# Design review: a minibinder for a Streptomyces DUF4873 protein

A lone tyrosine is the only aromatic residue at this site on the target, a DUF4873 domain-containing protein from Streptomyces. The binder is a helical miniprotein of 85 residues.

Target sequence: MNDDEVYDGPASLTVAGVAQEARVRLAGRIDPIDGKYHWQGTVVAASSPEKLSGGLAVSVTIGSRTAEGRLAEQTPWGSYSITGVGAPPFDQAELD

Starting binder: SEAMRELRKFLRIFRKVIRALRRAERNGGLTEDERIEVRLYRRFARKVEKNVREMVRNGIDADIIRIYSRAFEKMYENLRERLNQ

Predicted starting complex, target first:
Amino acid sequence: MNDDEVYDGPASLTVAGVAQEARVRLAGRIDPIDGKYHWQGTVVAASSPEKLSGGLAVSVTIGSRTAEGRLAEQTPWGSYSITGVGAPPFDQAELD
Amino acid sequence: SEAMRELRKFLRIFRKVIRALRRAERNGGLTEDERIEVRLYRRFARKVEKNVREMVRNGIDADIIRIYSRAFEKMYENLRERLNQ
Repeated sequence: MNDDEVYDGPASLTVAGVAQEARVRLAGRIDPIDGKYHWQGTVVAASSPEKLSGGLAVSVTIGSRTAEGRLAEQTPWGSYSITGVGAPPFDQAELD
Repeated sequence: SEAMRELRKFLRIFRKVIRALRRAERNGGLTEDERIEVRLYRRFARKVEKNVREMVRNGIDADIIRIYSRAFEKMYENLRERLNQ
């Protein structure tokens, strides 16, 4: 069963008021535990990766939409995870 | 069968969710974020309905259907609190 909405593309990540360009891969689904939309994924590439750290709040901007999330610990291969709840920064109408 | 009973229960809450989402879209006053969420909820709901029907045809465990029904009950309550106050 495939319930995912997936965005793979450019984004602006803002951490502590400092924006940077990145590429993200994000997906979302309704969580059966709380009945709310959750979105999550990875920072595939970032222009200033040294400014990312697990636990930090992050604003994710894709096109004209910005959504708030949180960075999680790096994966074993060095990428960060992002999670958020509510409206995602990507729109289903713009997904492939 | 047990799965068919659970499917009928799921369809009742599914229809309540769909009606609530359509009312929210018609009544206006939604923020951009809320409009996006309503579209995502509607798309998710229709995908789940299709999948639940397929699960019943394939003889899948009724407990899985119950999980989706509980999720839709919570989604309906969230919609009522946020959009239909």

Every structure and outcome here is computed, and none is measured. Each mutant is compared with its parent, the best design so far, and mutations always refer to the binder.

## 1. Positions 37, 51 and 74

The mutations are glutamate 37 to lysine and asparagine 51 to tyrosine in helix 2, with lysine 74 to glycine in helix 3. The parent has no reliable pose, so its contacts are unknown. Predicted binding versus the parent: weaker. Glycine may destabilize the helix, though its effect is not isolated.

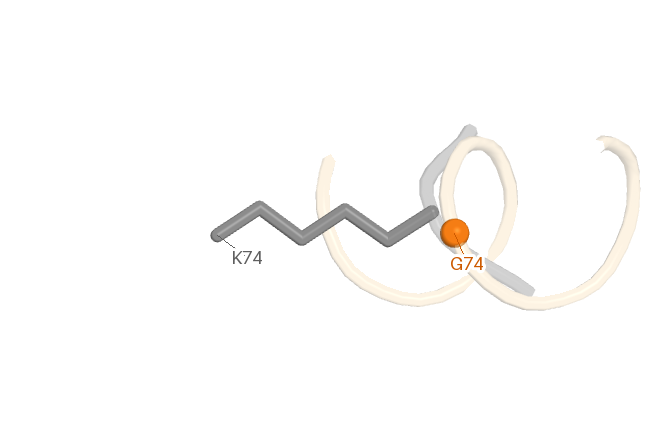
Lysine 74 to glycine (old side chain gray, new orange), with no target residue, otherwise blue, near enough to draw. The close-ups each come from a single predicted structure, whose polar contacts are dashed; a bond that most other predictions lack is treated as absent in the text.

## 2. Positions 40, 43 and 51

Helix 2 takes leucine 40 to arginine, arginine 43 to serine and asparagine 51 to isoleucine. Judged against the parent, the set confers diminished predicted binding. The mutant's placement is also uncertain, so contacts offer no explanation.

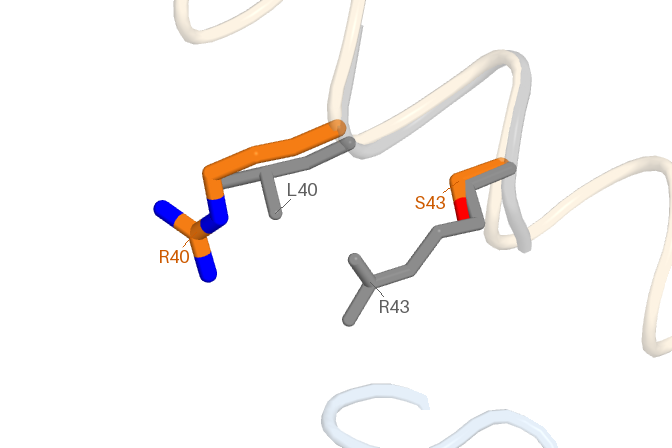
Leucine 40 to arginine and arginine 43 to serine, with no target residue in range.

## 3. Positions 37, 43 and 78

Glutamate 37 to serine and arginine 43 to valine in helix 2 accompany asparagine 78 to leucine in helix 3. For this mutant, modelled association is disfavored relative to the parent. The less polar surface yields no dependable pose.

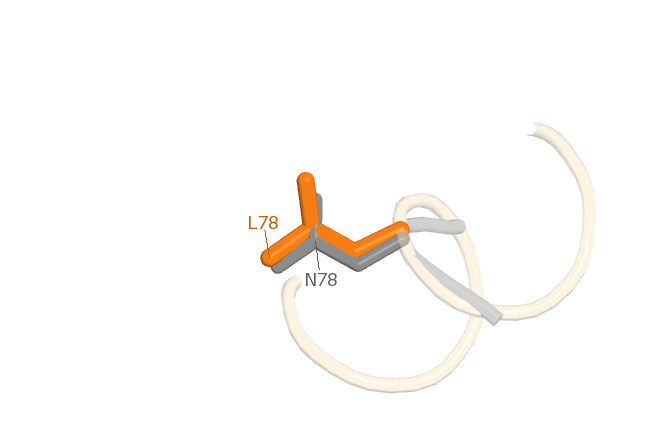
Asparagine 78 to leucine, with no target residue nearby.

## 4. Positions 39, 43 and 44

Arginine 39 to alanine, arginine 43 to glutamate and phenylalanine 44 to methionine make helix 2 less positive. Relative to the parent, they give a poorer predicted binder. Losing positive charge may suit this acidic target badly, but no trustworthy pose confirms that.

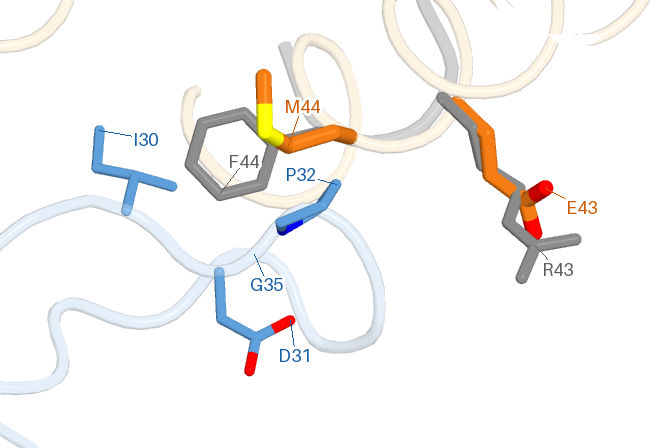
Phenylalanine 44 to methionine and arginine 43 to glutamate, with target Ile30, Asp31, Pro32 and Gly35.

## 5. Positions 20, 40 and 67

Each helix takes one mutation: alanine 20 to leucine, leucine 40 to serine and isoleucine 67 to leucine. The expected effect is that binding gets weaker. Serine offers less hydrophobic surface than leucine, but the docking is too uncertain to assign blame.

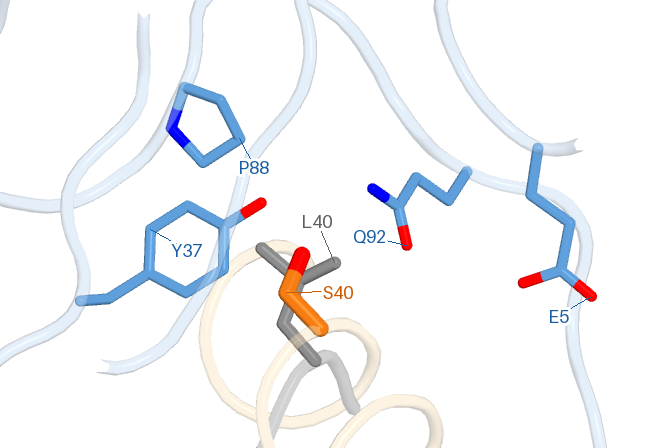
Leucine 40 to serine, with target Glu5, Tyr37, Pro88 and Gln92.

## 6. Positions 37, 44 and 74

Modelled here are glutamate 37 to glutamine and phenylalanine 44 to valine in helix 2, with lysine 74 to arginine in helix 3, and they appear to impair binding. A charge and an aromatic ring disappear, with no reliable contacts to interpret.

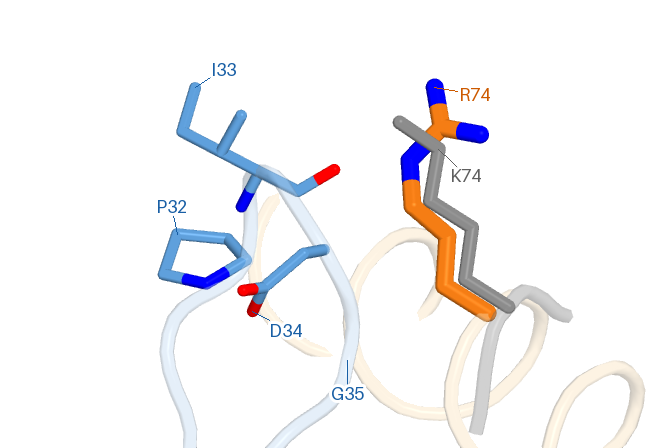
Lysine 74 to arginine, with target Pro32, Ile33, Asp34 and Gly35.

## 7. Positions 37, 39 and 67

Glutamate 37 to alanine joins two conservative mutations, arginine 39 to lysine and isoleucine 67 to leucine. Computed binding versus the parent: weaker. The pose, and therefore the cause, is unresolved.

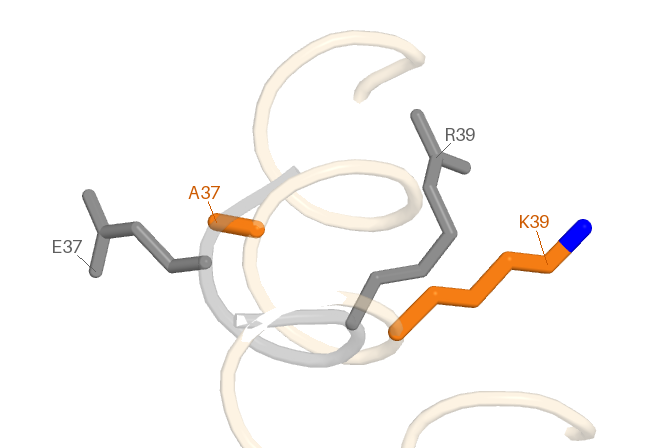
Arginine 39 to lysine and glutamate 37 to alanine, with no target residue in range.

## 8. Positions 36, 39 and 40

Helix 2 carries isoleucine 36 to alanine, arginine 39 to tyrosine and leucine 40 to isoleucine. Against the parent, these confer diminished predicted binding. Contacts are uncertain, although beta-branched isoleucine generally suits a helix less well than leucine.

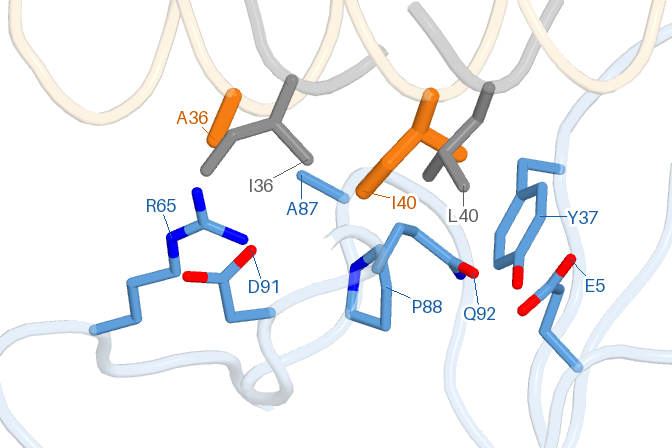
Leucine 40 to isoleucine and isoleucine 36 to alanine, with target Tyr37, Arg65, Ala87 and Pro88.

## 9. Positions 39, 40 and 44

Arginine 39 to tyrosine and leucine 40 to isoleucine now come with phenylalanine 44 to asparagine. Predicted association is disfavored relative to the parent, again without a settled pose. The pair shared with mutant 8 may contribute, but is not tested alone.

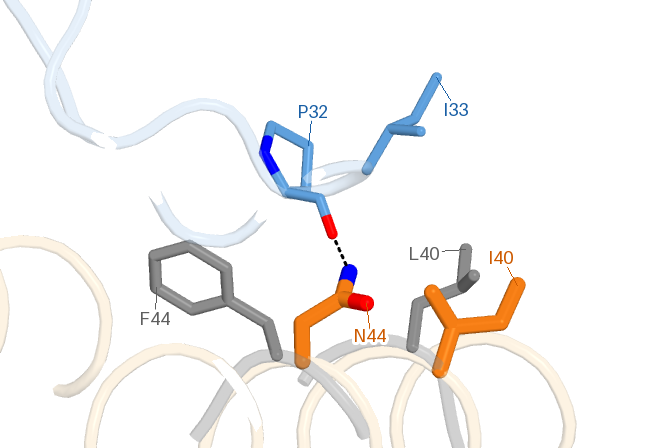
Leucine 40 to isoleucine and phenylalanine 44 to asparagine, with target Pro32 and Ile33.

## 10. Positions 39, 40 and 71

Arginine 39 to methionine and leucine 40 to glutamate in helix 2 join alanine 71 to tyrosine in helix 3. They make a poorer predicted binder than the parent. No clear pose emerges, though reduced positive charge could again matter.

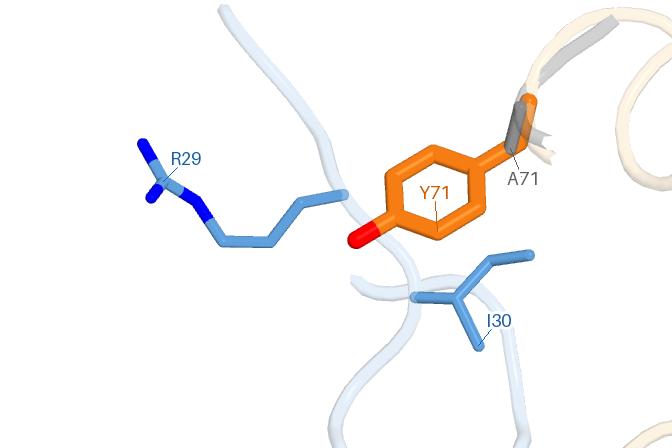
Alanine 71 to tyrosine, with target Arg29 and Ile30.

## 11. Positions 37, 43 and 78

The mutations are glutamate 37 to aspartate and arginine 43 to tyrosine in helix 2, with asparagine 78 to glutamine in helix 3. Binding is expected to get weaker, for reasons the uncertain pose leaves open. The starting design remains the parent.

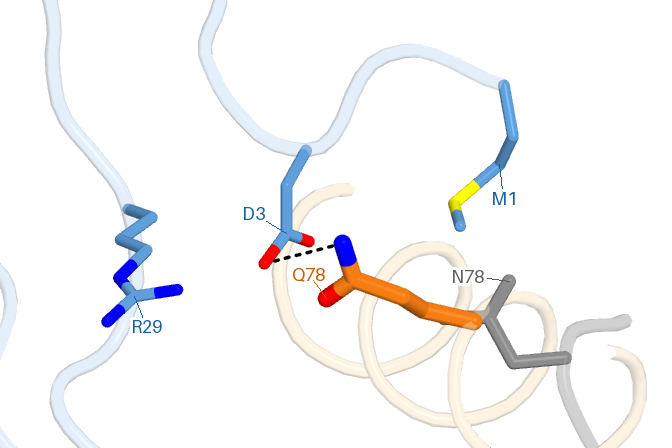
Asparagine 78 to glutamine, with target Met1, Asp3 and Arg29.

## 12. Positions 10, 28 and 49

Modelled here are phenylalanine 10 to leucine in helix 1, glycine 28 to serine in a loop and glutamate 49 to arginine in helix 2. They appear to enhance binding greatly, and this mutant becomes the parent.

The binder now has a defined pose, yet none of the new residues consistently touches the target. The benefit is presumably indirect: leucine may adjust helix packing, serine may restrain the loop, and arginine may improve long-range attraction to the acidic target. Their contributions cannot be separated.

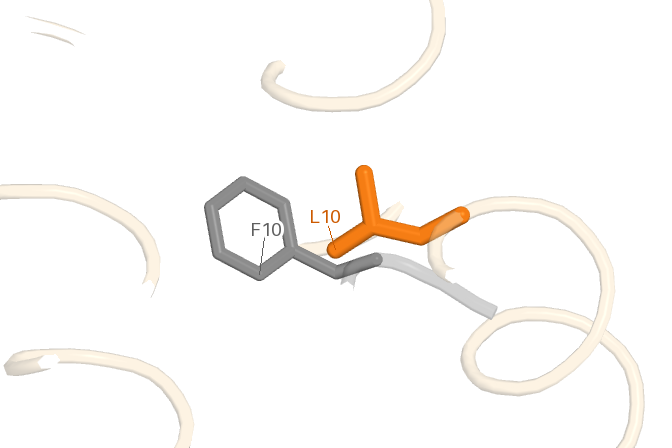
Phenylalanine 10 to leucine, with no target residue nearby.

## 13. Positions 21, 62 and 70

Leucine 21 to isoleucine in helix 1 accompanies alanine 62 to isoleucine and arginine 70 to leucine in helix 3. Of the old residues, only Arg70 reaches the target, grazing its Pro32. Predicted binding versus the parent: stronger. All three mutations are carried forward.

Leu70 also grazes target Pro32, and neither isoleucine makes lasting target contact. Elsewhere, binder Met75 gains packing against target Ile30, while binder Lys47 leaves target Met1. A small adjustment of the helices may improve the hydrophobic fit.

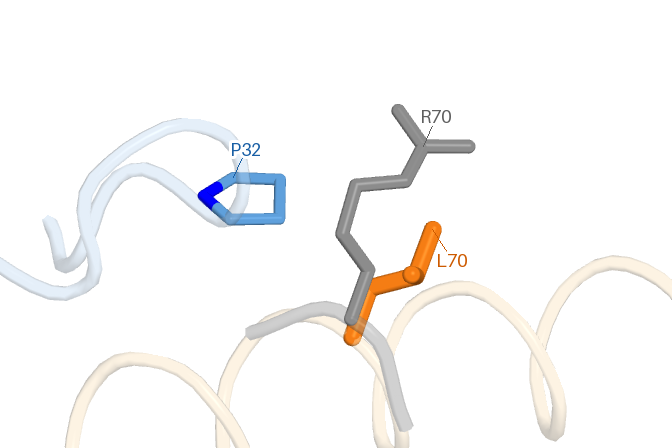
Arginine 70 to leucine, with target Pro32.

## 14. Positions 36, 51 and 71

The mutations are isoleucine 36 to arginine, asparagine 51 to glutamine and alanine 71 to glutamine. In the parent, Ile36 rests against target Arg65 and Ala87, Ala71 lies on target Pro32, and Asn51 has no regular target partner. Judged against the parent, the set confers greatly diminished predicted binding.

Arg36 and Gln71 hydrogen-bond to the target backbone at Pro88 and Ile30, respectively, but Arg36 puts its positive charge beside target Arg65. Binder Asp33, Glu37 and Ile67 lose their respective packing against target Ala87, Gly86 and Pro32. Repulsion and added bulk plausibly outweigh the new bonds.

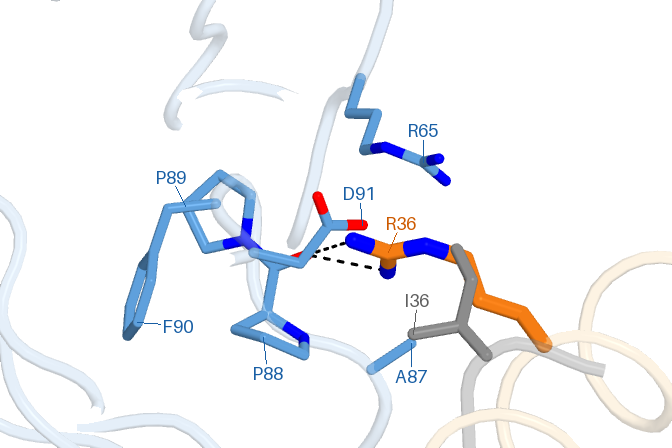
Isoleucine 36 to arginine, with target Arg65, Ala87 and Pro88.

## 15. Positions 64, 70 and 78

Helix 3 takes isoleucine 64 to glutamate, leucine 70 to arginine and asparagine 78 to arginine. Ile64 has no stable target contact, Leu70 brushes target Pro32, and Asn78 hydrogen-bonds to the target backbone at Asp34 and Gly35. Modelled association is disfavored relative to the parent.

Glu64 skims target Met1, Arg70 lies against target Pro32, and Arg78 trades the backbone bonds for packing against target Lys36. That trade is a likely cost, since a short amide can fit backbone groups that a long arginine overshoots.

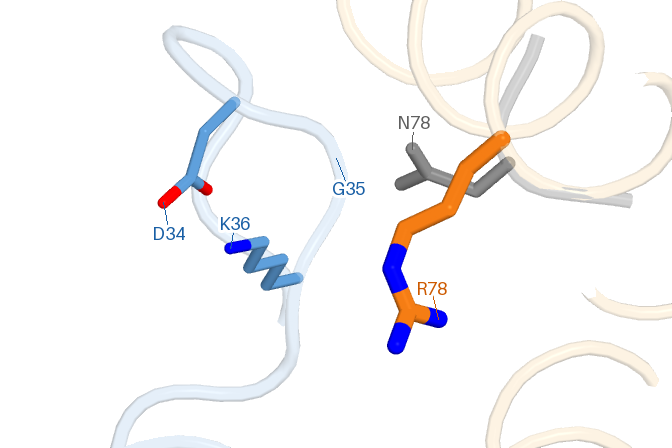
Asparagine 78 to arginine, with target Asp34, Gly35 and Lys36.

## 16. Positions 37, 43 and 44

Helix 2 carries glutamate 37 to phenylalanine, arginine 43 to asparagine and phenylalanine 44 to tyrosine. Glu37 lies against target Gly86 and Ala87, hydrogen-bonding to the latter's backbone. Arg43 forms a salt bridge with target Glu5 and a hydrogen bond with target Gln92, while Phe44 covers target Ile30. The mutations make a much poorer predicted binder than the parent.

Phe37 makes no persistent target contact, while Tyr44 stays on target Ile30. Asn43 bonds to the target backbone at Ala93 and Leu95, and binder Arg46 also engages that tail. These gains apparently cannot replace the original polar contacts, or the lost packing of binder Asp33 and Met75 against target Ala87 and Ile30.

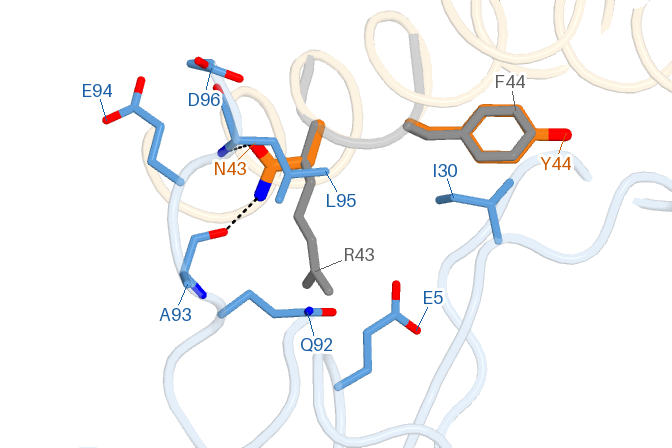
Arginine 43 to asparagine and phenylalanine 44 to tyrosine, with target Glu5, Ile30, Gln92, Ala93 and Leu95.

## 17. Positions 37, 41 and 44

The mutations are glutamate 37 to aspartate, tyrosine 41 to histidine and phenylalanine 44 to tyrosine. Glu37 and Phe44 sit as just described, and Tyr41 presses against target Ile30 and Gly35, hydrogen-bonding to the glycine's backbone. The expected effect is that binding gets much weaker.

His41 keeps that bond, and both new rings meet target Ile30. Asp37 only grazes target Tyr37 and Gly86, seemingly too short to bond with target Ala87. As in mutant 16, contacts with the target's tail grow while binder Met75 leaves target Ile30. Both mutants replace Glu37 and introduce Tyr44, so either change could be responsible.

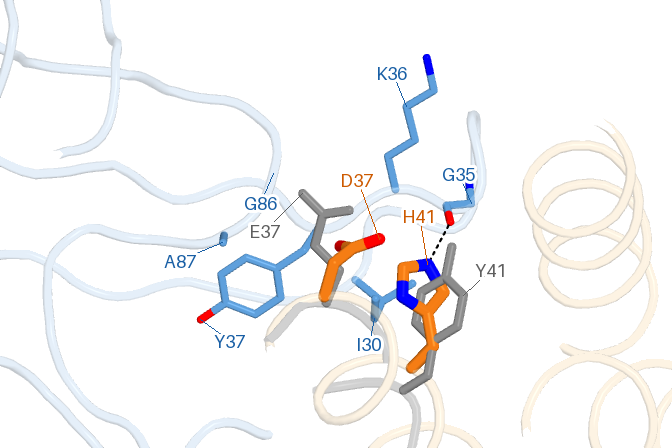
Tyrosine 41 to histidine and glutamate 37 to aspartate, with target Ile30, Gly35, Tyr37, Gly86 and Ala87.

## 18. Positions 36, 44 and 74

This mutant combines isoleucine 36 to glutamate, phenylalanine 44 to tryptophan and lysine 74 to glutamate. Ile36 contacts target Arg65 and Ala87, Phe44 meets target Ile30, and Lys74 lies against target Asp34. As modelled, the set appears to impair binding severely.

The binder no longer docks reliably, so explanations are tentative. Glu74 may repel target Asp34, tryptophan may crowd target Ile30, and Glu36 may sacrifice hydrophobic packing.

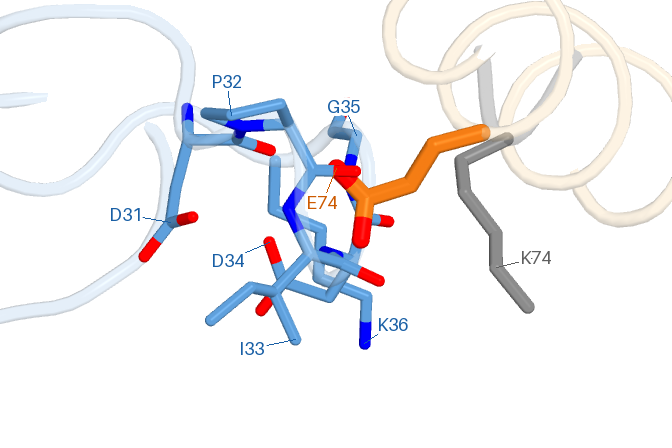
Lysine 74 to glutamate, overlaid on the parent's pose, with target Asp31 through Lys36.

## 19. Positions 39, 41 and 43

Helix 2 takes arginine 39 to tyrosine, tyrosine 41 to methionine and arginine 43 to lysine. Arg39 rests on target Ala93, Tyr41 engages target Ile30 and Gly35, and Arg43 links target Glu5 and Gln92. Predicted binding versus the parent: weaker.

The replacements make only glancing contacts: Tyr39 with target Gln92, Met41 with target Ile30 and Gly35, and Lys43 with target Glu5. Methionine lacks tyrosine's hydroxyl, and lysine lacks arginine's reach and forked tip, which probably explains the missing polar bonds.

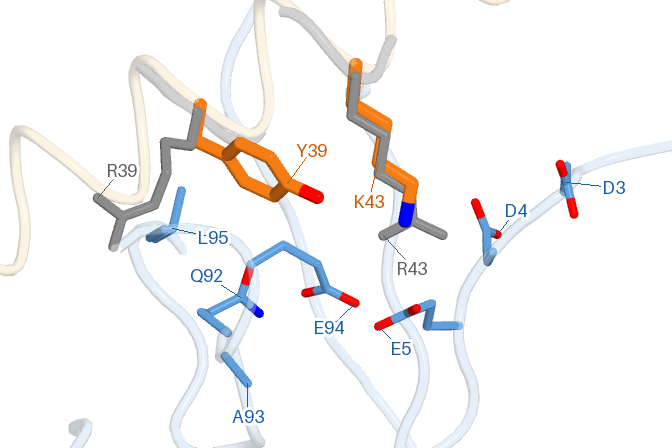
Arginine 43 to lysine and arginine 39 to tyrosine, with target Glu5, Gln92 and Ala93.

## What the target wants

The best design is mutant 13, which also carries the mutations of mutant 12 and is predicted to bind far better than the start.

Final binder: SEAMRELRKLLRIFRKVIRAIRRAERNSGLTEDERIEVRLYRRFARKVRKNVREMVRNGIDIDIIRIYSLAFEKMYENLRERLNQ

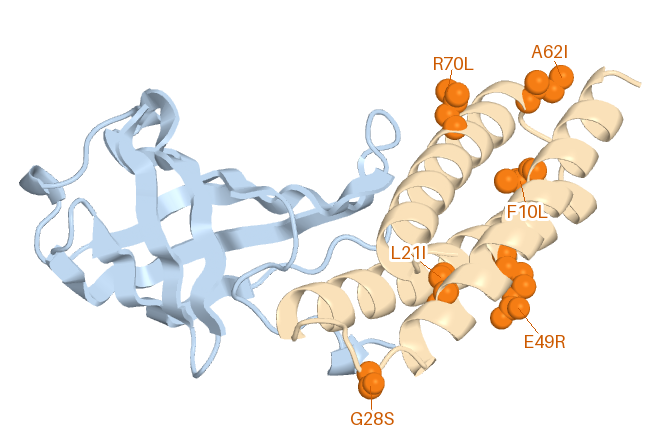
The final complex, with the target pale blue, the binder pale orange and side chains that differ from the start as orange spheres.

The predictions favor a hydrophobic face built from helices 2 and 3. Binder Tyr41, Phe44 and Met75 gather on target Ile30, while Leu40 meets target Tyr37, Pro88 and Gln92. The binder's Ile67 and small Ala71 fit target Pro32, and its uncharged Ile36 suits target Arg65 and Ala87.

They also favor polar side chains of suitable reach. Binder Glu37, Tyr41 and Asn78 hydrogen-bond to the target backbone. Binder Arg43 and Lys47 form salt bridges with target Glu5 and Asp3, and Lys74 rests against target Asp34.

Because mutations come in groups, the cautions are inferences. The predictions disfavor sets that put charge at binder position 36, bulk at 44 or 71 or an acid at 74, or that replace Glu37, Tyr41, Arg43 or Asn78. They favor preserving this face and adjusting positions outside it or at its rim, where both predicted gains arise.